# Computational substitutions in a three-contact-region minibinder for a low molecular weight phosphatase

## Target surface and starting design

The target was a low molecular weight phosphatase family protein from *Pumilibacter*; enzymes of this family are best known for removing phosphate from proteins. The binder covered a helical stretch of the target running from K138 to D149 and a neighbouring loop, G121 to P126. This surface is mixed: Y142 and Y145 offer aromatic faces, P123 and P126 are nonpolar, K138 is positive, and E141, E148 and D149 are negative.

All structures and outcomes described here are model predictions; none was measured in an experiment.

Target sequence: MAKKRVESKPKKKIVFVCTGNTCRSPMAEFLFRYILSKKRKLSLYDVSSAGLSADEGSPITENAALALKKLGVSVRKKHFSKQLTEKAAQEADLIVCMTAAHASALRQFGAKVKSVGELTGGPDVPDPYGGDLNVYIKTAEYLMYACEDVFAAAQALSDCE

Starting binder sequence (63 residues): SFEERLERIFDEFGPEEARRIFERRRRSGMTFLEFMMGLRRRLGDDAASRRLKRALMELRLAS

Here is the predicted structure of the unmutated complex.
Amino acid sequence: MAKKRVESKPKKKIVFVCTGNTCRSPMAEFLFRYILSKKRKLSLYDVSSAGLSADEGSPITENAALALKKLGVSVRKKHFSKQLTEKAAQEADLIVCMTAAHASALRQFGAKVKSVGELTGGPDVPDPYGGDLNVYIKTAEYLMYACEDVFAAAQALSDCE
Amino acid sequence: SFEERLERIFDEFGPEEARRIFERRRRSGMTFLEFMMGLRRRLGDDAASRRLKRALMELRLAS
Repeated sequence: MAKKRVESKPKKKIVFVCTGNTCRSPMAEFLFRYILSKKRKLSLYDVSSAGLSADEGSPITENAALALKKLGVSVRKKHFSKQLTEKAAQEADLIVCMTAAHASALRQFGAKVKSVGELTGGPDVPDPYGGDLNVYIKTAEYLMYACEDVFAAAQALSDCE
Repeated sequence: SFEERLERIFDEFGPEEARRIFERRRRSGMTFLEFMMGLRRRLGDDAASRRLKRALMELRLAS
């Protein structure tokens, strides 16, 4: 017989979205977890990533992992690409898309769908695919910069409870 | 060049504080990300500051 129930707030679900879920959105996921850990807030959020047209089961690309390492973020080999499902989109509290086009494709899910450019006031996240390591490093730099604006949006979810 | 485009951005958008932070970056070997994070701390969120930060990030991504 259970004697105690520990009441806890459900975690807010943050989902990063790009096309294939092997480059941009996994980088964003790892960077945001890193930032949350530094802020001692990681336990409050369920952070994941997915693709709008993923070839499921693919690992993060080598250049994406190397770019993260260059920024001081360790990458585990456990990322495998997955397709964003309607259920996952419905359950998310915030969906952060790499581009305005990705966000437009998800507009049915309402105001919780944001693009990185919308949150930062800056550009869309360029697709580094086919580029060299420097292109991935610049992309990861922008995503790490953007994580502060994503965090502000994520905090606003808790404030509105 | 990157430096020439950067100077045009500061001439068009930047308050003198942004130029001072950039010069500190040059002398200290600060990374571009560290520069942008420092700029964010100093300039706040008014429209001019957002336009400057957007232009700088666009320049970085294009370089």

The starting binder met the target through its third and fourth helices and its C-terminal end. From helix 3, L33, M36 and M37 lay against the target's Y145 and nearby residues, while R40 paired with D149. From helix 4, R54 held the loop, M57 sat among P123, Y142 and Y145, R60 paired with E141, and L61 contacted P126, K138 and Y142. The backbone of the binder's S63 hydrogen-bonded to K138.

## F32Y + R54E + R60K

Three replacements were made in the starting design. F32, on helix 3, made only slight contact with the target's E141. R54, on helix 4, contacted G122 and P123, and its side chain hydrogen-bonded to the backbone of G121 and G122. R60, also on helix 4, lay against K138 and formed a salt bridge with E141. Against the running best, the variant was predicted to be much weaker. The model gave no dependable placement for the new side chains, so their contacts cannot be described. R54E reversed the charge of the loop-holding residue, a plausible cause, but the edits were not separated.

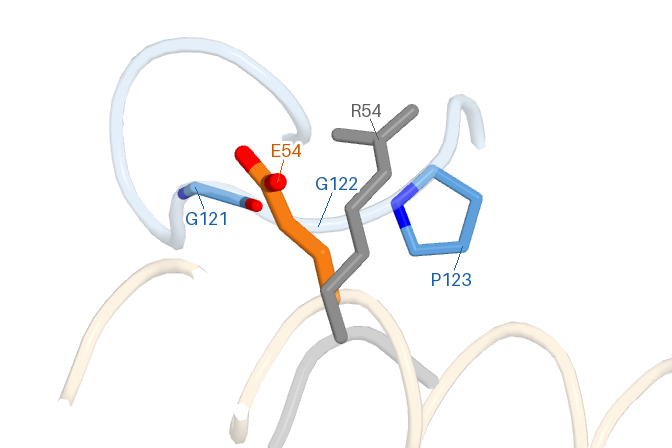
Binder edit R54E laid onto the earlier design's pose, with the old side chain in gray, the new one in orange and target residues G121, G122 and P123 in blue. Dashes in these pictures mark polar contacts in a single prediction; the description keeps to bonds found in a majority of the models.

## R40T + M57F

The starting design was again the parent. R40, on helix 3, contacted Y145 and E148, hydrogen-bonded to the backbone of Y145 and formed a salt bridge with D149. M57, on helix 4, touched P123, Y142 and Y145. The paired replacement appeared, by prediction, to compromise binding severely. F57 kept all three of the methionine's contacts, whereas T40 retained only a slight one with Y145. The likelier cause was therefore the loss of arginine's charge beside D149, although the pair was tested only together.

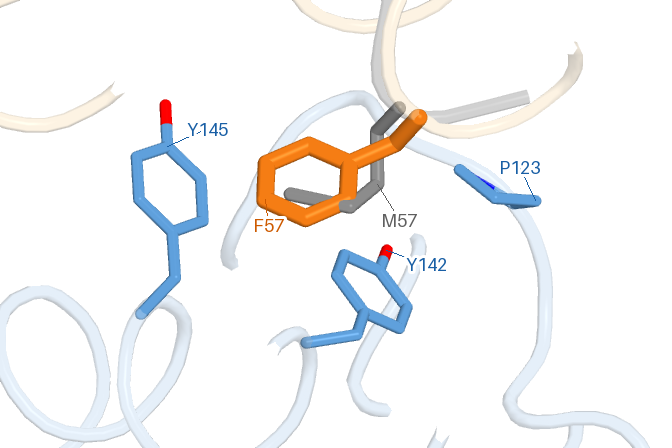
Binder edit M57F beside target residues P123, Y142 and Y145.

## L33F + M57K + L61A

This variant altered three nonpolar positions of the starting design. L33, on helix 3, contacted E141, M144 and Y145; M57 contacted P123, Y142 and Y145; and L61, near the end of helix 4, contacted P126, K138 and Y142. With these replacements, the predicted affinity of the binder for the target fell sharply. No trustworthy arrangement of the new side chains emerged. One inference is that M57K placed a charge in a largely nonpolar setting while L61A removed bulk, but the individual effects remain unknown.

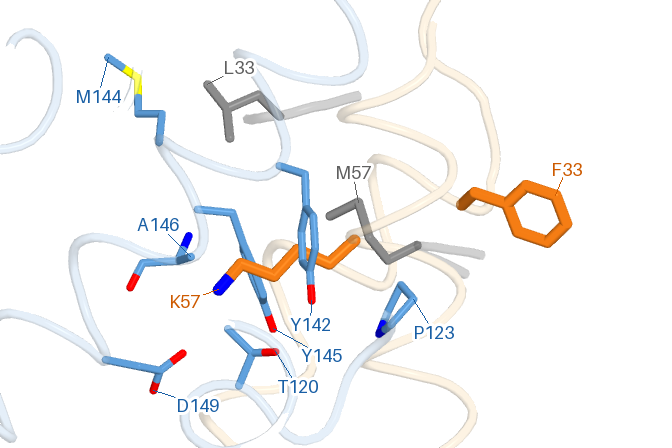
Binder edits L33F and M57K laid onto the earlier design's pose, with target residues T120, P123, Y142, M144, Y145, A146 and D149.

## M57W + R60Y

Two helix 4 positions of the starting design were changed. M57 touched P123, Y142 and Y145, while R60 lay against K138 and paired with E141. Computed for M57W + R60Y: tighter binding to the target, by a plain margin. The variant became the running best, and both replacements were carried forward. W57 kept the methionine's contacts and added E141. Y60 contacted K138 and E141 and replaced the salt bridge with a hydrogen bond to E141. The side chain of S63 also gained a hydrogen bond to K138. The larger aromatic surface of tryptophan probably suited P123 and the two tyrosines, though the pair shares the credit.

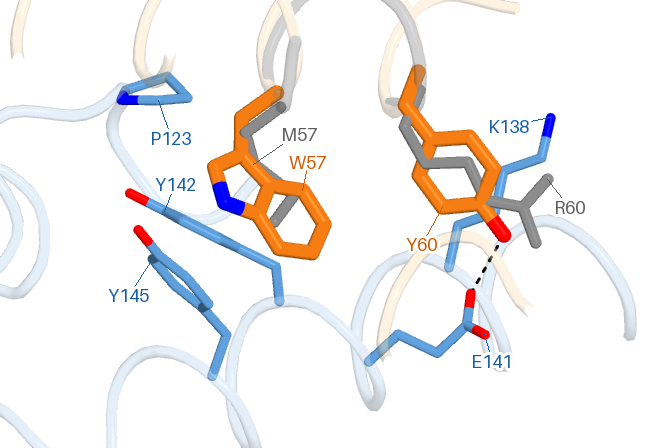
Binder edits M57W and R60Y with target residues P123, K138, E141, Y142 and Y145.

## I9V + M37L + K53Y

These replacements were added to W57 and Y60. I9, on helix 1, had no steady contact with the target. M37, on helix 3, touched M144, Y145 and E148, and K53, on helix 4, only grazed Y145. Against the running best, the variant was predicted to be plainly stronger. It became the new running best, carrying V9, L37 and Y53 forward. L37 contacted only Y145, Y53 still grazed that residue, and V9 remained without steady contact. R40 lost its hydrogen bond to the backbone of Y145, while R50 gained a salt bridge with D149. D45 now lay near D149, an unfavorable pairing of like charges. The new R50 salt bridge may have helped, but the direct contacts of the edited residues did not explain the gain.

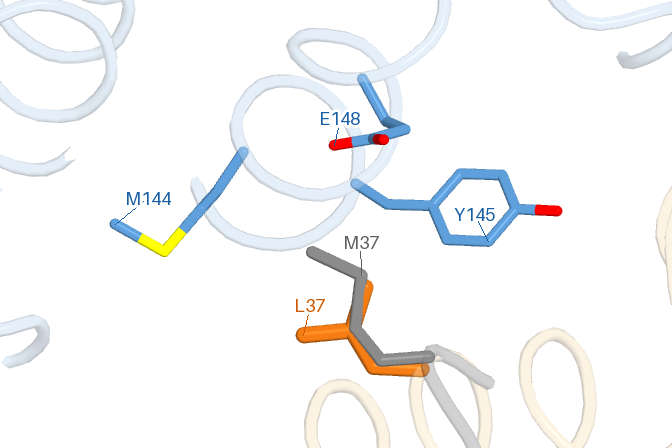
Binder edit M37L with target residues M144, Y145 and E148.

## E3Y + L43Y + L61F

E3, on helix 1, and L43, on helix 3, had no steady target contact in the running best. L61 contacted P126, K138 and Y142. The three replacements appeared, by prediction, to compromise binding. Y3 and Y43 still made no steady contact. F61 kept the leucine's contacts and added P123, R40 regained its hydrogen bond to the backbone of Y145, and the backbone of Y60 gained one to K138. These added contacts do not explain the weaker prediction.

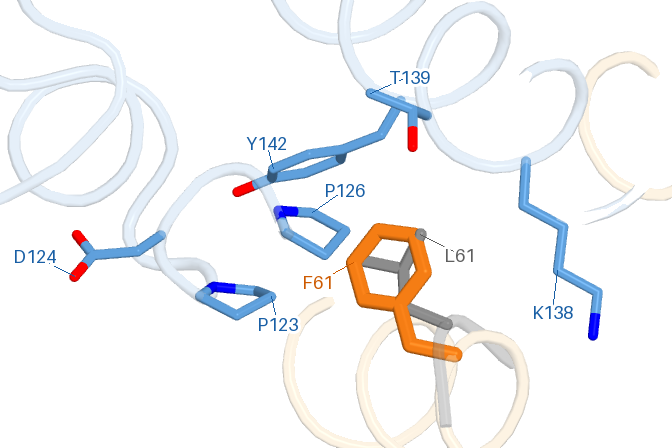
Binder edit L61F, from the variant with E3Y and L43Y, with target residues P123, D124, P126, K138, T139 and Y142.

## D11R + L61F

D11, on helix 1, had no steady contact with the target, and L61 again started from P126, K138 and Y142. With D11R + L61F, the predicted affinity fell relative to the running best. R11 remained without steady contact. F61 again reached P123 as well, and the backbone of Y60 bonded to K138. The contacts gave no reason for the loss.

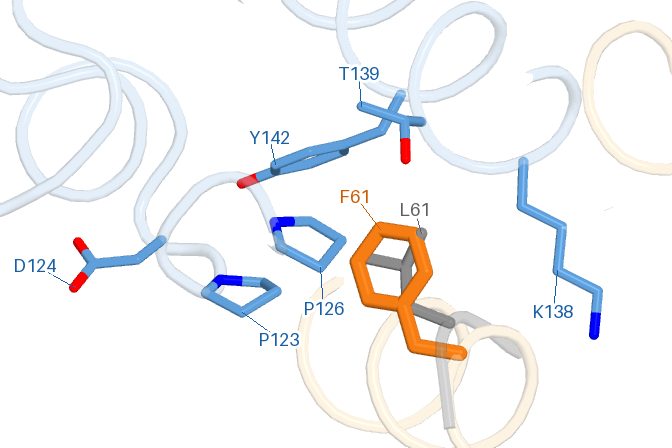
Binder edit L61F, from the variant with D11R, with target residues P123, D124, P126, K138, T139 and Y142.

## E7R + L61F

The partner here was E7, another helix 1 residue without steady target contact; L61 held its usual place against P126, K138 and Y142. Computed for E7R + L61F: weaker binding to the target. R7 gained no steady contact, while F61 added P123 and the backbone of Y60 hydrogen-bonded to K138. Once more, the interface contacts did not account for the result.

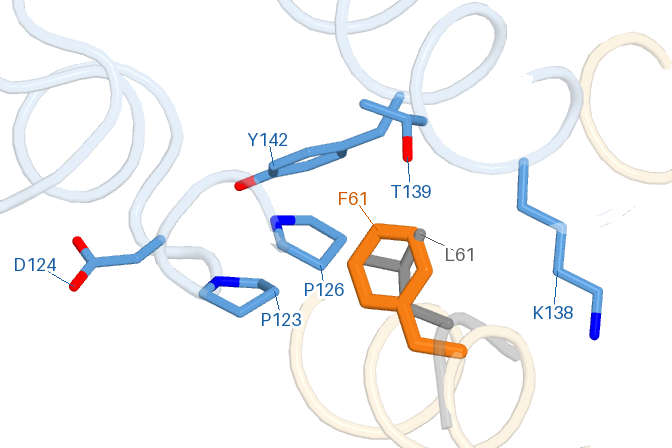
Binder edit L61F, from the variant with E7R, with target residues P123, D124, P126, K138, T139 and Y142.

## L6M + L61F

L6, on helix 1, made no steady target contact, and L61 touched P126, K138 and Y142. Against the running best, this variant was predicted to be roughly equivalent, so the parent was retained. M6 stayed without steady contact. F61 added P123, R54 also contacted P123, and the backbone of Y60 bonded to K138. Phenylalanine at position 61 was thus tolerated in this pairing, but its extra contact brought no predicted gain.

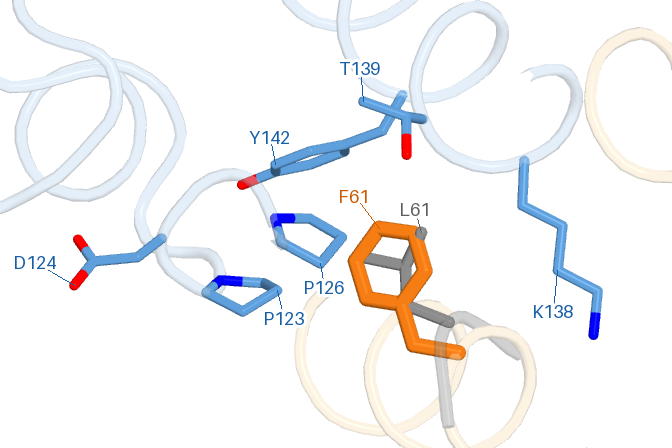
Binder edit L61F, from the variant with L6M, with target residues P123, D124, P126, K138, T139 and Y142.

## E17G + L61F

E17, on helix 2, had no steady target contact, while L61 contacted P126, K138 and Y142. The variant appeared, by prediction, to compromise binding. G17 remained without steady contact, F61 added P123, and the backbone of Y60 gained its bond to K138. R54, however, lost its hydrogen bond to the backbone of G121. That lost polar contact may have contributed, although glycine's flexibility within a helix is another possible cause.

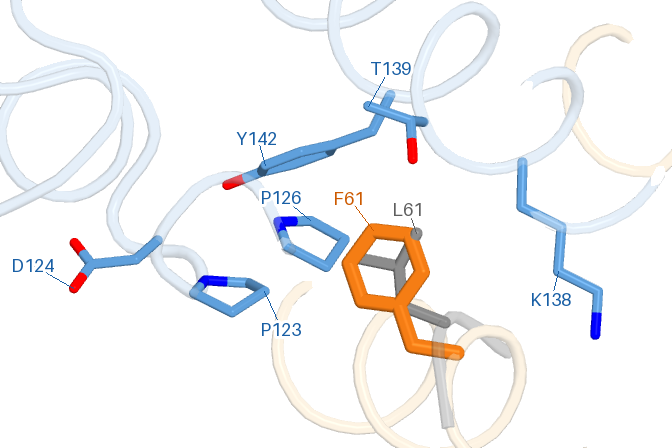
Binder edit L61F, from the variant with E17G, with target residues P123, D124, P126, K138, T139 and Y142.

## F32Y + Y60F

Here a hydroxyl was added at one position and removed at another. F32 had slight contact with E141; Y60 lay against K138 and E141 and hydrogen-bonded to E141. With both replacements, the predicted affinity stayed about where it was, and the running best was kept. Y32 still only brushed E141, while F60 retained K138 but lost E141. The aromatic ring, common to both residues, may matter more at position 60 than the hydroxyl, unless F32Y offset a loss.

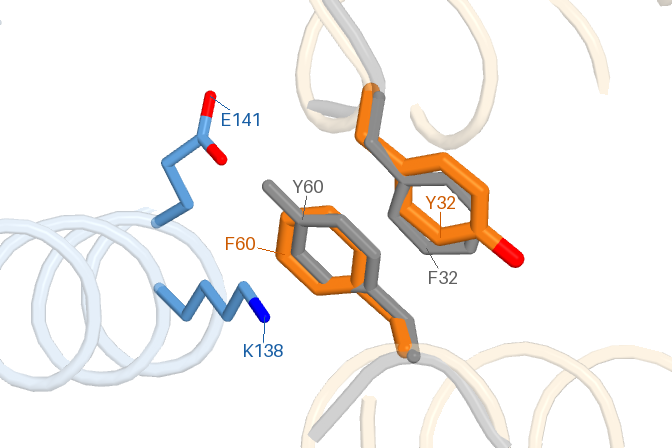
Binder edits Y60F and F32Y with target residues K138 and E141.

## L33I + Y60L + L61V

L33 contacted E141, M144 and Y145; Y60 contacted K138 and bonded to E141; and L61 touched P126, K138 and Y142. Computed for the three together: much weaker binding to the target. I33 kept all the contacts of L33. L60 retained only K138, and V61 only P126. The reduced side-chain size at positions 60 and 61 probably cost contact, though the share of each edit is unknown.

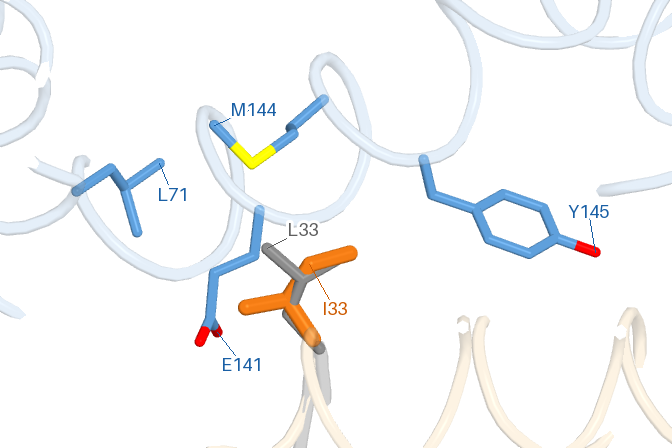
Binder edit L33I with target residues L71, E141, M144 and Y145.

## L33F + W57M

L33 lay against E141, M144 and Y145, and W57 against P123, E141, Y142 and Y145. Against the running best, the double replacement was predicted to be much weaker. F33 lost M144, and M57 lost E141. Reduced aromatic surface at position 57 was one likely contributor, but F33 changed at the same time.

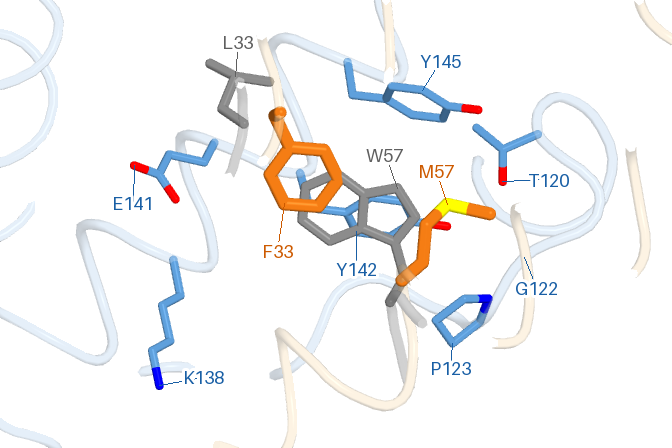
Binder edits W57M and L33F with target residues T120, G122, P123, K138, E141, Y142 and Y145.

## L33Y + Y53K

L33 had the same three contacts, and Y53 grazed Y145. The pair appeared, by prediction, to compromise binding severely. Y33 kept all the leucine's contacts, and K53 still grazed Y145. R40 regained its bond to the backbone of Y145 and R54 gained P123, but R50 lost both its hydrogen bond to the backbone of T120 and its salt bridge with D149. Losing those polar contacts may explain part of the drop.

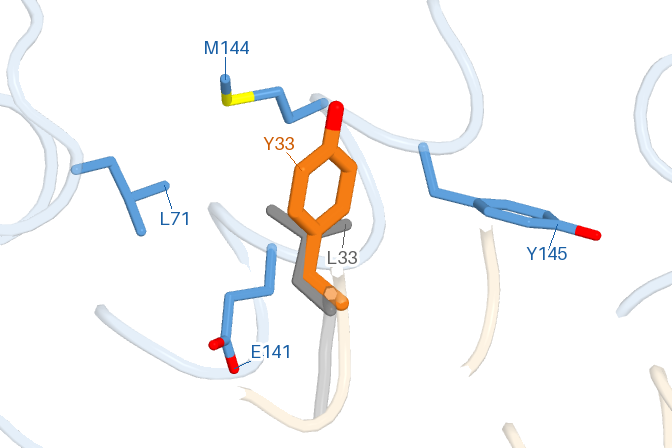
Binder edit L33Y with target residues L71, E141, M144 and Y145.

## Y53F + W57M + Y60R

Y53 grazed Y145, W57 contacted P123, E141, Y142 and Y145, and Y60 contacted K138 and bonded to E141. With the three replacements, the predicted affinity fell. F53 still grazed Y145, and M57 kept only Y142 and Y145. R60 restored a salt bridge with E141, but the side chain of S63 lost its hydrogen bond to K138. The restored charge pair evidently did not offset the other changes in the model.

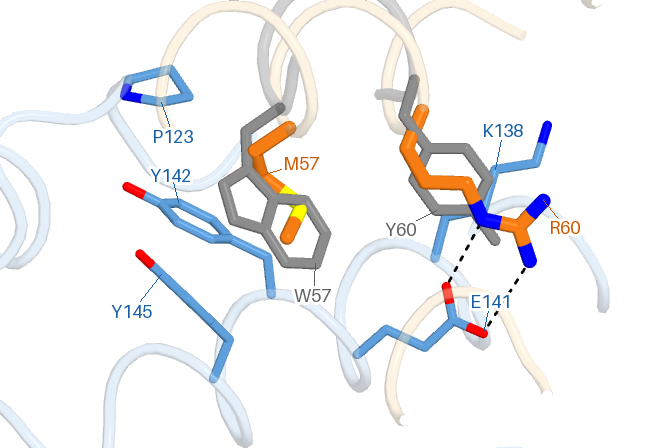
Binder edits W57M and Y60R with target residues P123, K138, E141, Y142 and Y145.

## L33M + Y53H + L61I

L33 contacted E141, M144 and Y145; Y53 grazed Y145; and L61 touched P126, K138 and Y142. Computed for this variant: weaker binding to the target. M33 lost Y145, I61 lost K138, and H53 still grazed Y145. R54 also lost its hydrogen bond to the backbone of G122. The combined loss of nonpolar and polar contacts fits the prediction, without isolating any one edit.

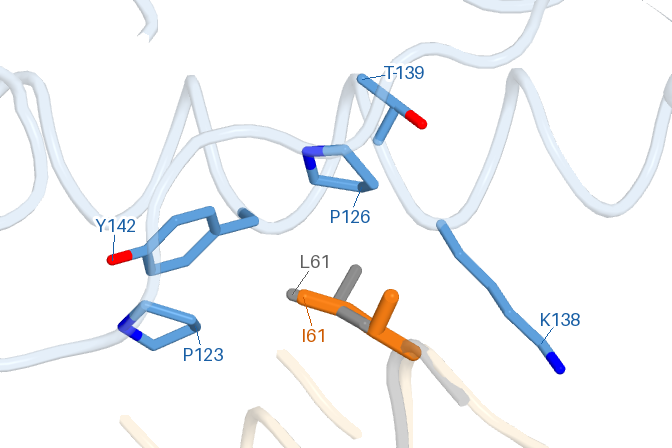
Binder edit L61I with target residues P123, P126, K138, T139 and Y142.

## Final design

The overall best was the variant formed by I9V + M37L + K53Y on top of M57W + R60Y. It was predicted to bind far more strongly than the starting design, with a confidently modelled interface.

Final binder sequence: SFEERLERVFDEFGPEEARRIFERRRRSGMTFLEFMLGLRRRLGDDAASRRLYRALWELYLAS

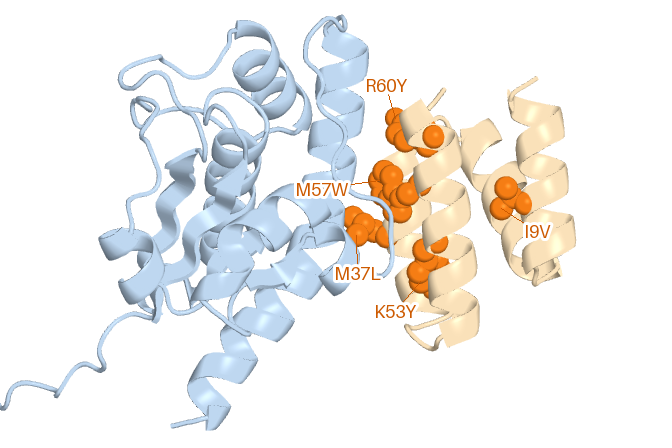
The whole final complex, with the target in pale blue, the binder in pale orange and the side chains that differ from the start shown as orange spheres.

## What this target wants from a binder

The predictions favor a broad nonpolar and aromatic center flanked by well-placed charges. At position 57, facing P123, E141, Y142 and Y145, they favor tryptophan: it arrived in an improved pair, and both variants returning it to methionine were weaker, though always with other edits. Position 60, beside K138 and E141, appears to suit an aromatic residue; tyrosine came with an improvement, and phenylalanine was tolerated alongside F32Y.

Leucine is the safest choice at positions 33 and 61. No substitute at either gave a predicted improvement, even when contacts were kept or added, but none was tested alone. Leucine at 37 is also reasonable, having arrived in an improved combination, as did tyrosine at 53.

Around the edge, the predictions favor keeping arginine at 40 and 50, near the negative D149, and at 54, where its side chain bonds to the backbone of the G121–G122 loop. Changes to avoid are acid at 54, loss of charge at 40, and lysine at 57, with the caution that each was seen only in combination. More contact alone is a poor guide: phenylalanine at 61 repeatedly reached P123 without any predicted benefit.